# Antibody replacements at the surface of a DUF3168 protein

The target was a DUF3168 domain-containing protein: MDVIGLAAEALKPISDEGTIVQQGWYDESLKRLHVTLWKLRDTEDAHSDDECEIEAASIQVNIWSRSDQQTLVKRIKRLMKKNGFLFQEGNDQTETDTGIFINAMRFLILKEAEETEE

The starting antibody Fv was: VH: EVQLQQSGPELVKPGASVKMSCKASGYTFTRYWMHWVKQKPGQGLEWIGYIYPFAGNTKYNEKFKGKATLTSDKSSSTAYMELSSLTSEDSAVYYCARDPSFDYWGQGTLVTVSA VL: DIVMTQSPATLSVTPGDRVSLSCRASQSVRAAVHWYRQKSHESPRLLIKYAKQLQSGIPSRFSGSGSGSDFTLSINSVEPEDVGVYYCQNVYNSPYTFGSGTKLEIK

Modelled complex:
């Protein structure tokens, strides 16, 4: 499962409008609002994904800006949900020394064979 | 390899506070939540809460609000839990565990509250 | 809060038996359930993640099934080292609650 690709596709409406959406973490060189997509790693061996009936991945979606972006948060949640992602937790913070605001969102995707959800 | 090393056992009096630590190694400490779990002797597991060390924000089980305080130090890759106003009900082993799958656990910190 | 109900509370078995441990969530958690074994005086050890995914390093005699609100951990041939307490956990949303546990004994 390409969870970064799936999330990028889910967020295409906002990237088509000019919002930077990219894989990774905070990019100081951009000097503007941007959204990052970062896949959390389970166990370093990465052994679990070949035989499982359920593909599962956790993804961190962060908005990096100078202020709280609750309108964009709500939109990202809606777009991700439409594309099969479960929102788990939101964590909003300001980095004390830099003033960079983070709207942090944790999503989970659980994919099964296509017959359970009717 | 991922390791979570917890501080040693604590013997404390009722009404006091105790602060324990969980030192992480082998991964990017700030990008994963650190969960804390309580287990009273001979009993089951209770989720206390987590800290997101990147920015220091926390989430608590309502049962532990006012009892537990979660903090972290990014430079030492260490998460902390402080328990306040200790009673005999706080006597337990306390674990730290890494999100998202709880695949790594500390060895536990025993807290004994005794007059 | 999502309540995770485990049964039976205690299960006494003979080595080689097939066993099944039940976990029921008070509401749908999709497949967001983890299973653990805890041996005496040890930390919990993750066995199964997301209902069905066998954790790296766990013997293939362990398997998980279920989705929604009903979940099962199976051991197809119990070994003496499997003695311990088994917990399920809701990982759907916070609070990330555990079940009360099933104690597995050899007799």
């Amino acid at each position: 499962m390409d969870v970064i690709g799936l999330a990028a596709e889910a967020l295409k409406p906002i990237s088509d409008e000019g919002t930077i959406v990219q894989q990774g973490w905070y990019d100081e060189s951009l000097k503007r609002l941007h959204v990052t997509l970062w896949k959390l790693r389970d166990t370093e061996d990465a052994h679990s994904d070949d035989e499982c009936e359920i593909e599962a991945a956790s993804i961190q979606v962060n908005i990096w800006s100078r202020s709280d972006q609750q309108t964009l948060v709500k939109r990202i949640k809606r777009l991700m949900k439409k594309n099969g992602f479960l929102f788990q937790e939101g964590n909003d913070q300001t980095e004390t020394d830099t003033g960079i605001f983070i709207n942090a969102m944790r999503f989970l995707i659980l994919k099964e064979a296509e017959e359970t959800e009717e | 390899e991922v390791q979570l090393q917890q501080s040693g056992p604590e013997l404390v009096k009722p009404g006091a506070s105790v602060k324990m630590s969980c030192k992480a190694s082998g991964y990017t400490f700030t990008r994963y939540w650190m969960h804390w779990v309580k287990q009273k002797p001979g009993q089951g597991l209770e989720w206390i809460g987590y800290i997101y060390p990147f920015a220091g924000n926390t989430k608590y089980n309502e049962k532990f609000k006012g009892k537990a305080t979660l903090t972290s130090d990014k430079s030492s890759s260490t998460a902390y839990m402080e328990l306040s106003s200790l009673t005999s009900e706080d006597s337990a082993v306390y674990y730290c565990a890494r999100d998202p799958s709880f695949d790594y656990w500390g060895q536990g910190t025993l807290v004994t509250v005794s007059a | 809060d999502i309540v995770m109900t485990q049964s039976p509370a205690t299960l006494s078995v003979t080595p080689g038996d097939r066993v099944s441990l039940s976990c029921r969530a008070s509401q749908s958690v999709r497949a967001a359930v983890h299973w653990y074994r805890q041996k005496s005086h040890e930390s919990p050890r993750l066995l199964i993640k997301y209902a069905k995914q066998l954790q790296s390093g766990i013997p293939s005699r362990f398997s998980g099934s279920g989705s929604g609100s009903d979940f099962t951990l199976s051991i197809n041939s119990v070994e003496p080292e499997d003695v311990g307490v088994y917990y399920c956990q809701n990982v759907y949303n916070s609070p990330y609650t555990f079940g009360s546990g099933t104690k597995l004994e050899i007799k």

Every structure and outcome here reflects how a prediction model saw the interface, and none was measured.

## The loops over the target's strands

The first design combined H:R31→S, H:W33→F, H:F54→R and L:Q55→E (H: and L: mark the binder's heavy and light chains, numbered sequentially; target residues have no prefix). H:R31 had rested on W25 and W38, H:W33 on E89 and R106, and H:F54 on W25, W64 and I102, while L:Q55 grazed T43. With these replacements, the binder was predicted to hold the target far less firmly than its parent, the best design so far. No reliable pose emerged to explain why.

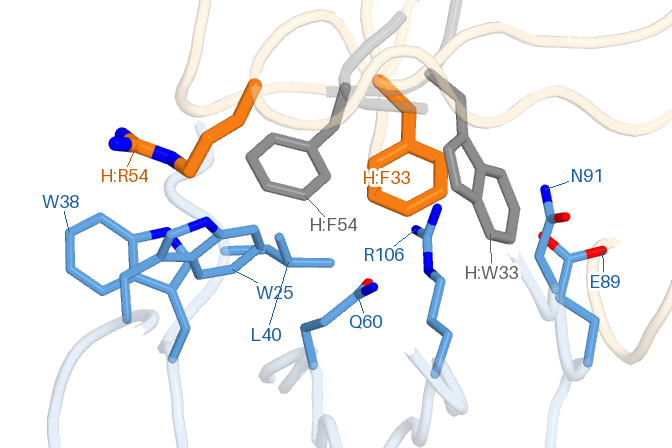
H:F54→R and H:W33→F near W25, E89 and R106, with old side chains gray, new ones orange and target residues blue. Throughout, dashed lines are the polar contacts of just the one model drawn; the text counts only contacts that most of the models share.

Next came H:Y32→Q, H:D99→E, L:K49→R and L:Y96→S. H:Y32 had touched W38, L40 and the R41 backbone, H:D99 and L:K49 had formed salt bridges with R106 and D42 respectively, and L:Y96 had hydrogen-bonded to E89. Edited this way, the binder was expected to bind far less strongly. Its placement was too uncertain to interpret.

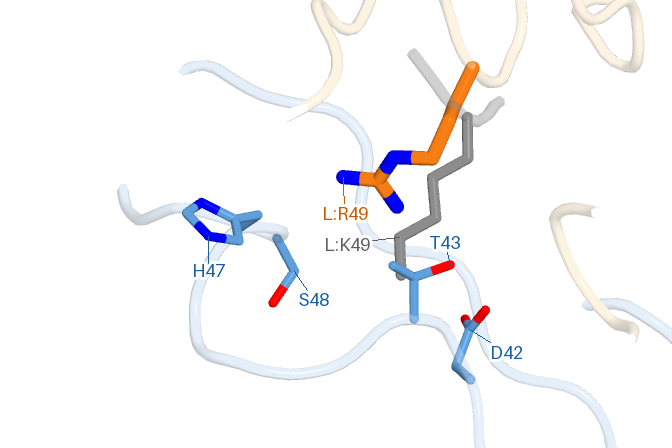
L:K49→R near D42 and T43.

H:Y50→L, H:F54→V, H:A55→Q and H:P100→V changed residues that had met, respectively, E89 and N91, the W25 patch, Q93, and L40 and S58. This variant was modelled as neither stronger nor weaker, so the parent stayed. H:L50 lost the tyrosine's hydrogen bonds and H:V54 kept only I102, but H:Q55 reached N91, E95 and I102, and H:V100 met Q88, E89 and R106. Gains may have offset losses.

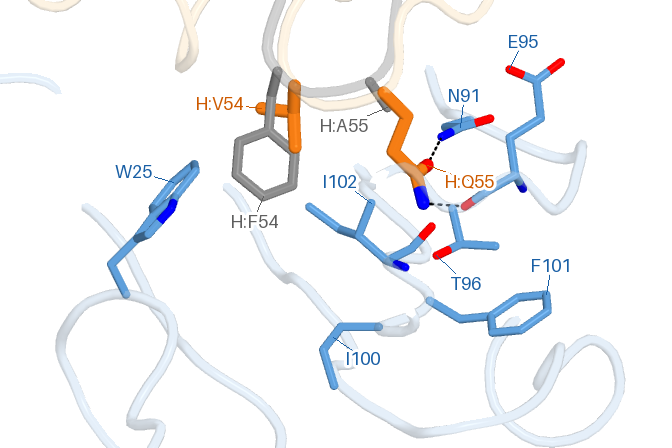
H:A55→Q and H:F54→V near W25, N91, E95 and I102.

In H:R31→S, H:A55→N and L:R30→E, the old residues had lain against the W25/W38 pair, Q93 and, faintly, L110. With this set, the predicted hold was far less firm. No dependable pose was found, leaving the cause open.

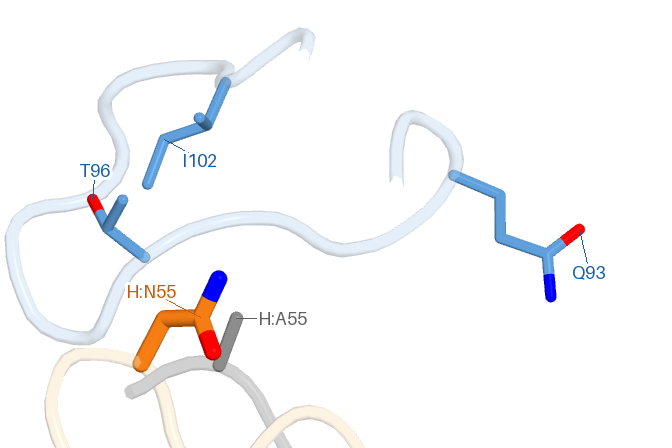
H:A55→N near Q93, T96 and I102.

## The binder's tyrosines and their neighbors

Another design carried H:D99→W, H:Y104→T, L:Y50→F and L:Y96→V. H:D99 had paired with R106, H:Y104 had brushed E44, L:Y50 had covered A56, L108 and L110, and L:Y96 had bonded to E89. So edited, the binder was expected to bind much less strongly. L:F50 kept its packing, but H:W99 lay on L40 and R106 without a salt bridge, and L:V96 lost E89. Those missing polar contacts were a plausible cause.

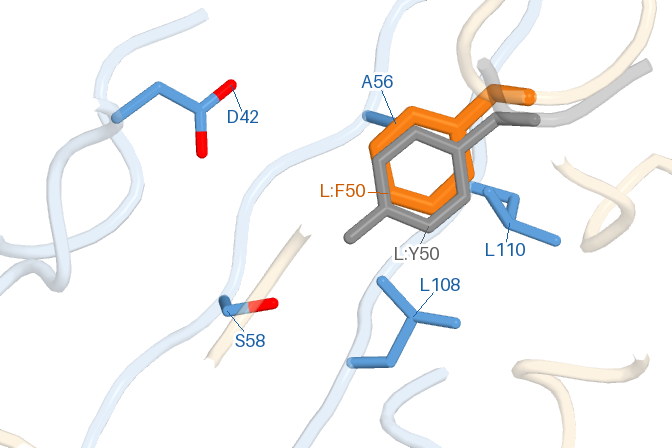
L:Y50→F near A56, L108 and L110.

H:Y50→E, H:Y52→E and L:Y50→W replaced two tyrosines at the E89/N91 patch and the one over L108 and L110. The variant was computed to be by far the weaker binder. H:E50 sat near the likewise negative E89, H:E52 made no lasting contact, and L:W50 missed L110. Repulsion and lost packing probably both contributed.

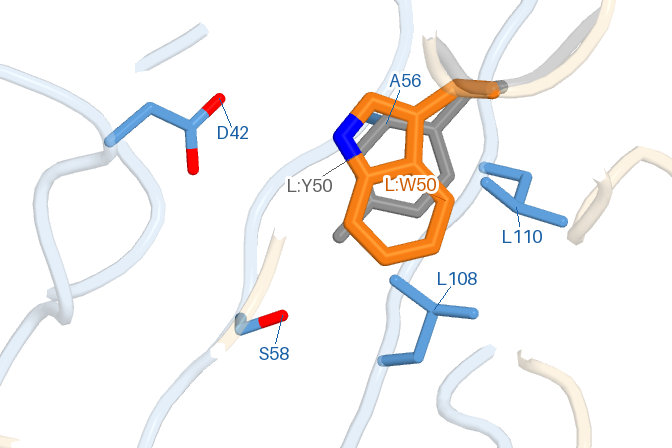
L:Y50→W near A56, L108 and L110.

L:Q53→M alone changed a residue that had skimmed I54, E55 and A56. With it, the modelled binder held about as firmly, and the parent was retained. Methionine settled against C52 and I54, while the salt bridge from L:K49 to D42 disappeared, perhaps cancelling any benefit.

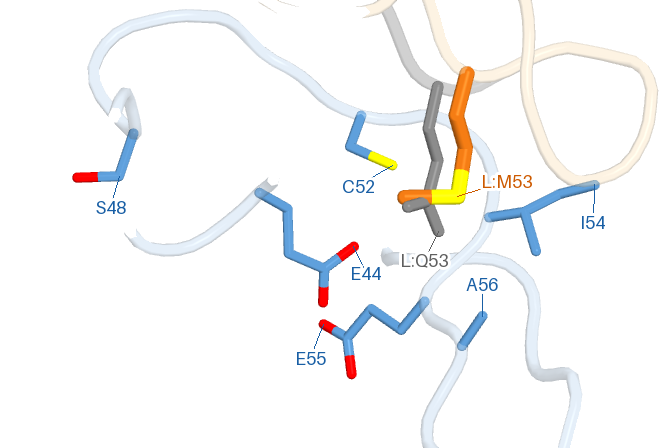
L:Q53→M near C52, I54, E55 and A56.

H:Y32→H replaced the tyrosine that had leaned on W38 and L40 and hydrogen-bonded to the R41 backbone. After this replacement, the binder was expected to bind less strongly. Histidine only grazed R41, and H:R98 also lost its bond to that backbone. The smaller ring probably could not span the site.

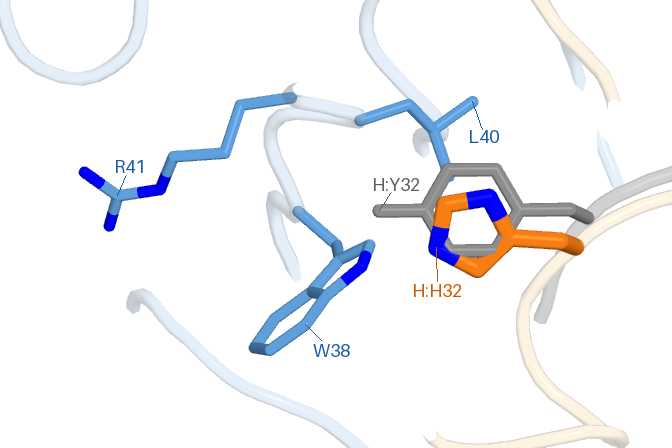
H:Y32→H near W38, L40 and R41.

## The target's tryptophans and the rim

The next design combined H:R31→Y, H:A55→S, H:G56→T and L:S56→N. H:R31 had covered W25 and W38, H:A55 and, marginally, H:G56 had met Q93, and L:S56 had hydrogen-bonded to D45. It was predicted to be the weaker binder. H:Y31 retained both tryptophans, but H:Y32 left W38, H:S55 kept only a backbone bond to Q93, and the D45 bond vanished. Any of these losses might have mattered.

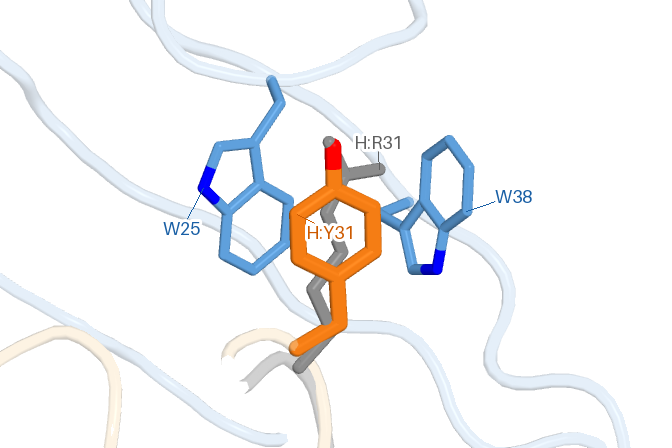
H:R31→Y beside W25 and W38.

H:R31→W, H:P100→K and L:Y92→L altered residues that had rested on the tryptophan pair, on L40 and S58, and on L86. With them, the computed hold was far less firm. H:K100 gained a salt bridge to D42 but lost S58, H:W31 missed W25, and L:L92 made only glancing contact. The new charge pair apparently could not make up for poorer packing.

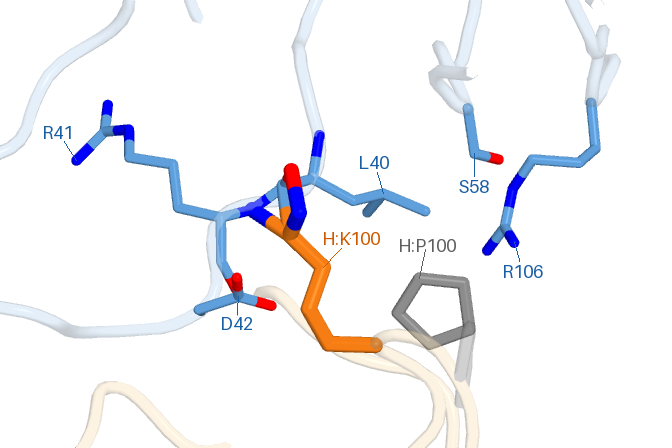
H:P100→K near L40, R41, D42 and S58.

Then came H:R31→V, H:N57→L and L:Q55→Y, where the originals had touched W25 and W38, N91 and Q93, and, lightly, T43. This binder was expected to bind less strongly. H:V31 kept both tryptophans and L:Y55 reached E44, but H:L57 lost Q93. Contacts also lapsed between H:Y32 and W38 and between H:F54 and I102, as did the H:Y50 bond to E89, suggesting a wider disturbance.

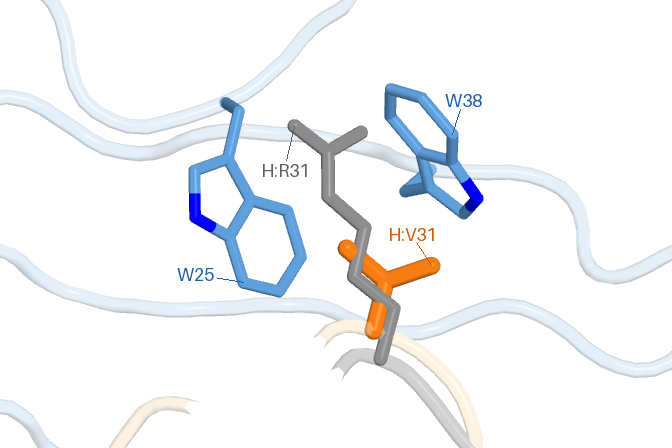
H:R31→V beside W25 and W38.

## The heavy-chain loops from R41 to I102

The starting Fv was still the parent for H:F54→L, H:G56→A, H:R98→E and L:S56→G. H:F54 had contacted W25, W64 and I102, H:G56 had brushed Q93, and H:R98 and L:S56 had bonded to the R41 backbone and D45 respectively. The variant was predicted to be the stronger binder and became the parent. H:L54 lay against W25 and T96, neither H:A56 nor L:G56 made steady contact, and H:E98 formed a salt bridge with R41, although close to the negative D42. Offering R41 an opposite charge may have helped, but no replacement was tested alone.

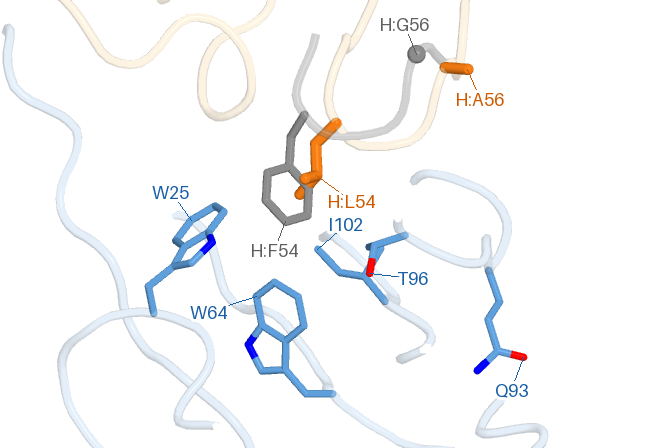
H:F54→L and H:G56→A near W25, W64, Q93, T96 and I102.

H:R31→G, H:A55→N, H:D99→Y and L:Y96→E changed this parent's contacts with the tryptophan pair, T94, R106 and E89 respectively. With them, the modelled binder held far less firmly. Without a trustworthy pose, contacts could not explain the drop.

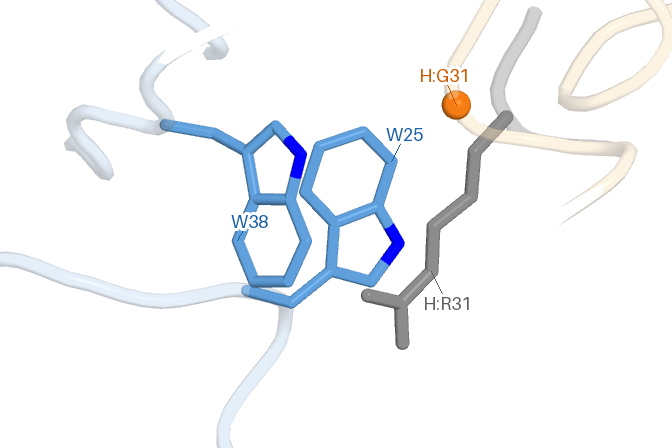
H:R31→G beside W25 and W38.

H:W33→Y, L:R30→D and the reversion L:G56→S followed. H:W33 had lain on E89 and R106, L:R30 had touched L86 and the L110 backbone, and L:G56 had no steady partner. So edited, the binder was expected to bind more strongly, and all three were carried forward. H:Y33 preserved the packing and added a hydrogen bond to N91, L:D30 rested on L110, and L:S56 skimmed E44. H:E98 and H:D103 also stopped crowding D42. The extra bond and reduced repulsion were both possible reasons.

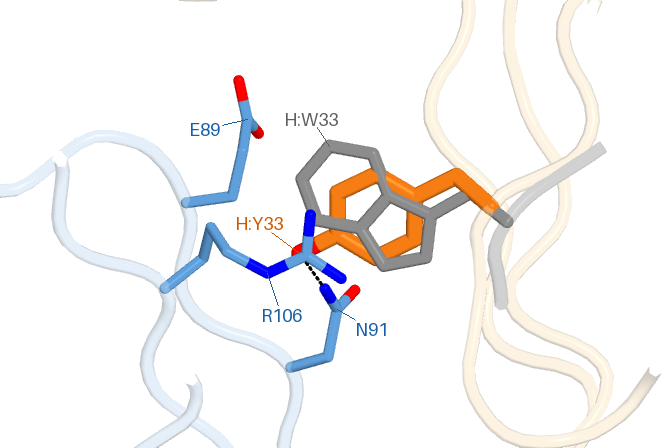
H:W33→Y near E89, N91 and R106.

H:A55→I enlarged a residue that had packed only against Q93. This variant was computed to be the stronger binder and became the parent. Isoleucine reached N91, Q93, E95 and I102, although H:N57 lost hydrogen bonds to Q93 and the D92 backbone. The larger nonpolar side chain probably filled space that alanine had left open.

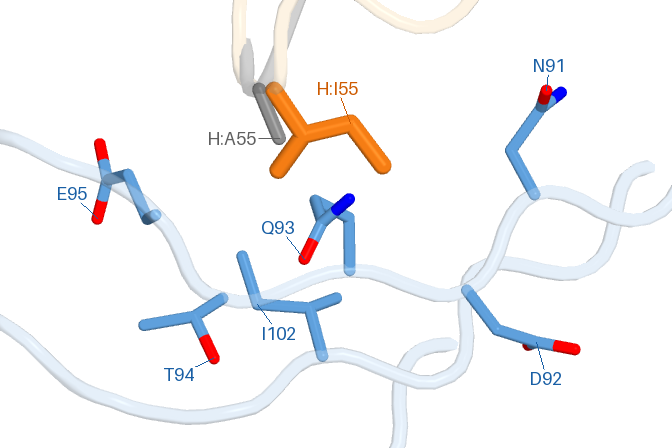
H:A55→I near N91, Q93, E95 and I102.

H:Y52→R, H:L54→R, H:D99→R and L:Q53→M came together. H:Y52 had touched N91, H:L54 had covered W25, E95 and I102, H:D99 had paired with R106, and L:Q53 had met C52 and I54. With these replacements, the predicted hold was far less firm. No reliable pose resulted, so repulsion between H:R99 and R106 remained a guess.

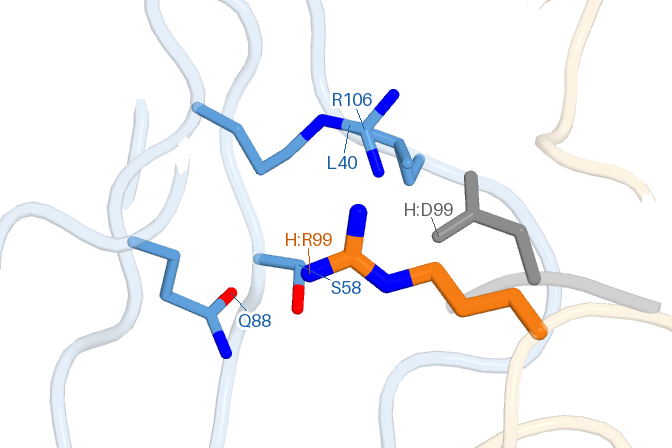
H:D99→R, laid onto the parent's pose, near L40, S58, Q88 and R106.

## The whole interface

The best design carried H:W33→Y, H:F54→L, H:A55→I, H:G56→A, H:R98→E and L:R30→D, and was predicted to bind far more strongly than the start: VH: EVQLQQSGPELVKPGASVKMSCKASGYTFTRYYMHWVKQKPGQGLEWIGYIYPLIANTKYNEKFKGKATLTSDKSSSTAYMELSSLTSEDSAVYYCAEDPSFDYWGQGTLVTVSA VL: DIVMTQSPATLSVTPGDRVSLSCRASQSVDAAVHWYRQKSHESPRLLIKYAKQLQSGIPSRFSGSGSGSDFTLSINSVEPEDVGVYYCQNVYNSPYTFGSGTKLEIK

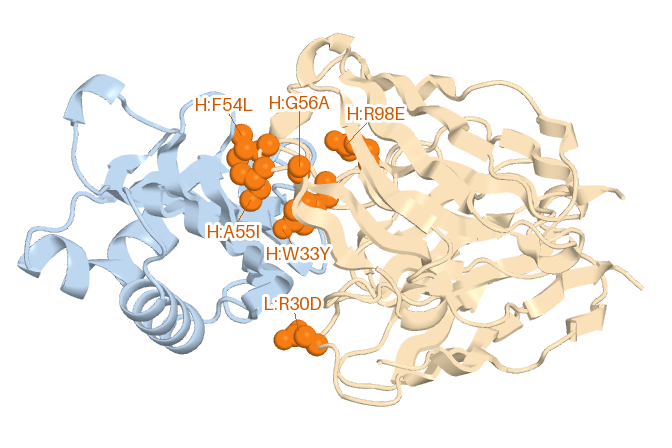
The final complex, with the target pale blue, the binder pale orange and side chains that differ from the start as orange spheres.

The predictions favored nonpolar side chains at H:54 and H:55 over the W25/I102 patch, with H:I55 the only gain isolated by a single replacement. They favored tyrosines that both packed and hydrogen-bonded: H:Y33, H:Y50 and L:Y96 around E89 and N91, and H:Y32 at W38, L40 and R41. Acids at H:98 and H:99 matched R41 and R106. H:R31 on the tryptophans, H:P100 on L40, and L:Y50 and L:Y92 on the target's other leucines supplied further packing.

The predictions argued against shortening H:Y32 to histidine. Designs also fared worse whenever they replaced H:R31, H:D99 or L:Y96, put arginine at H:54, or set an acid beside E89, though those warnings all came from combined replacements.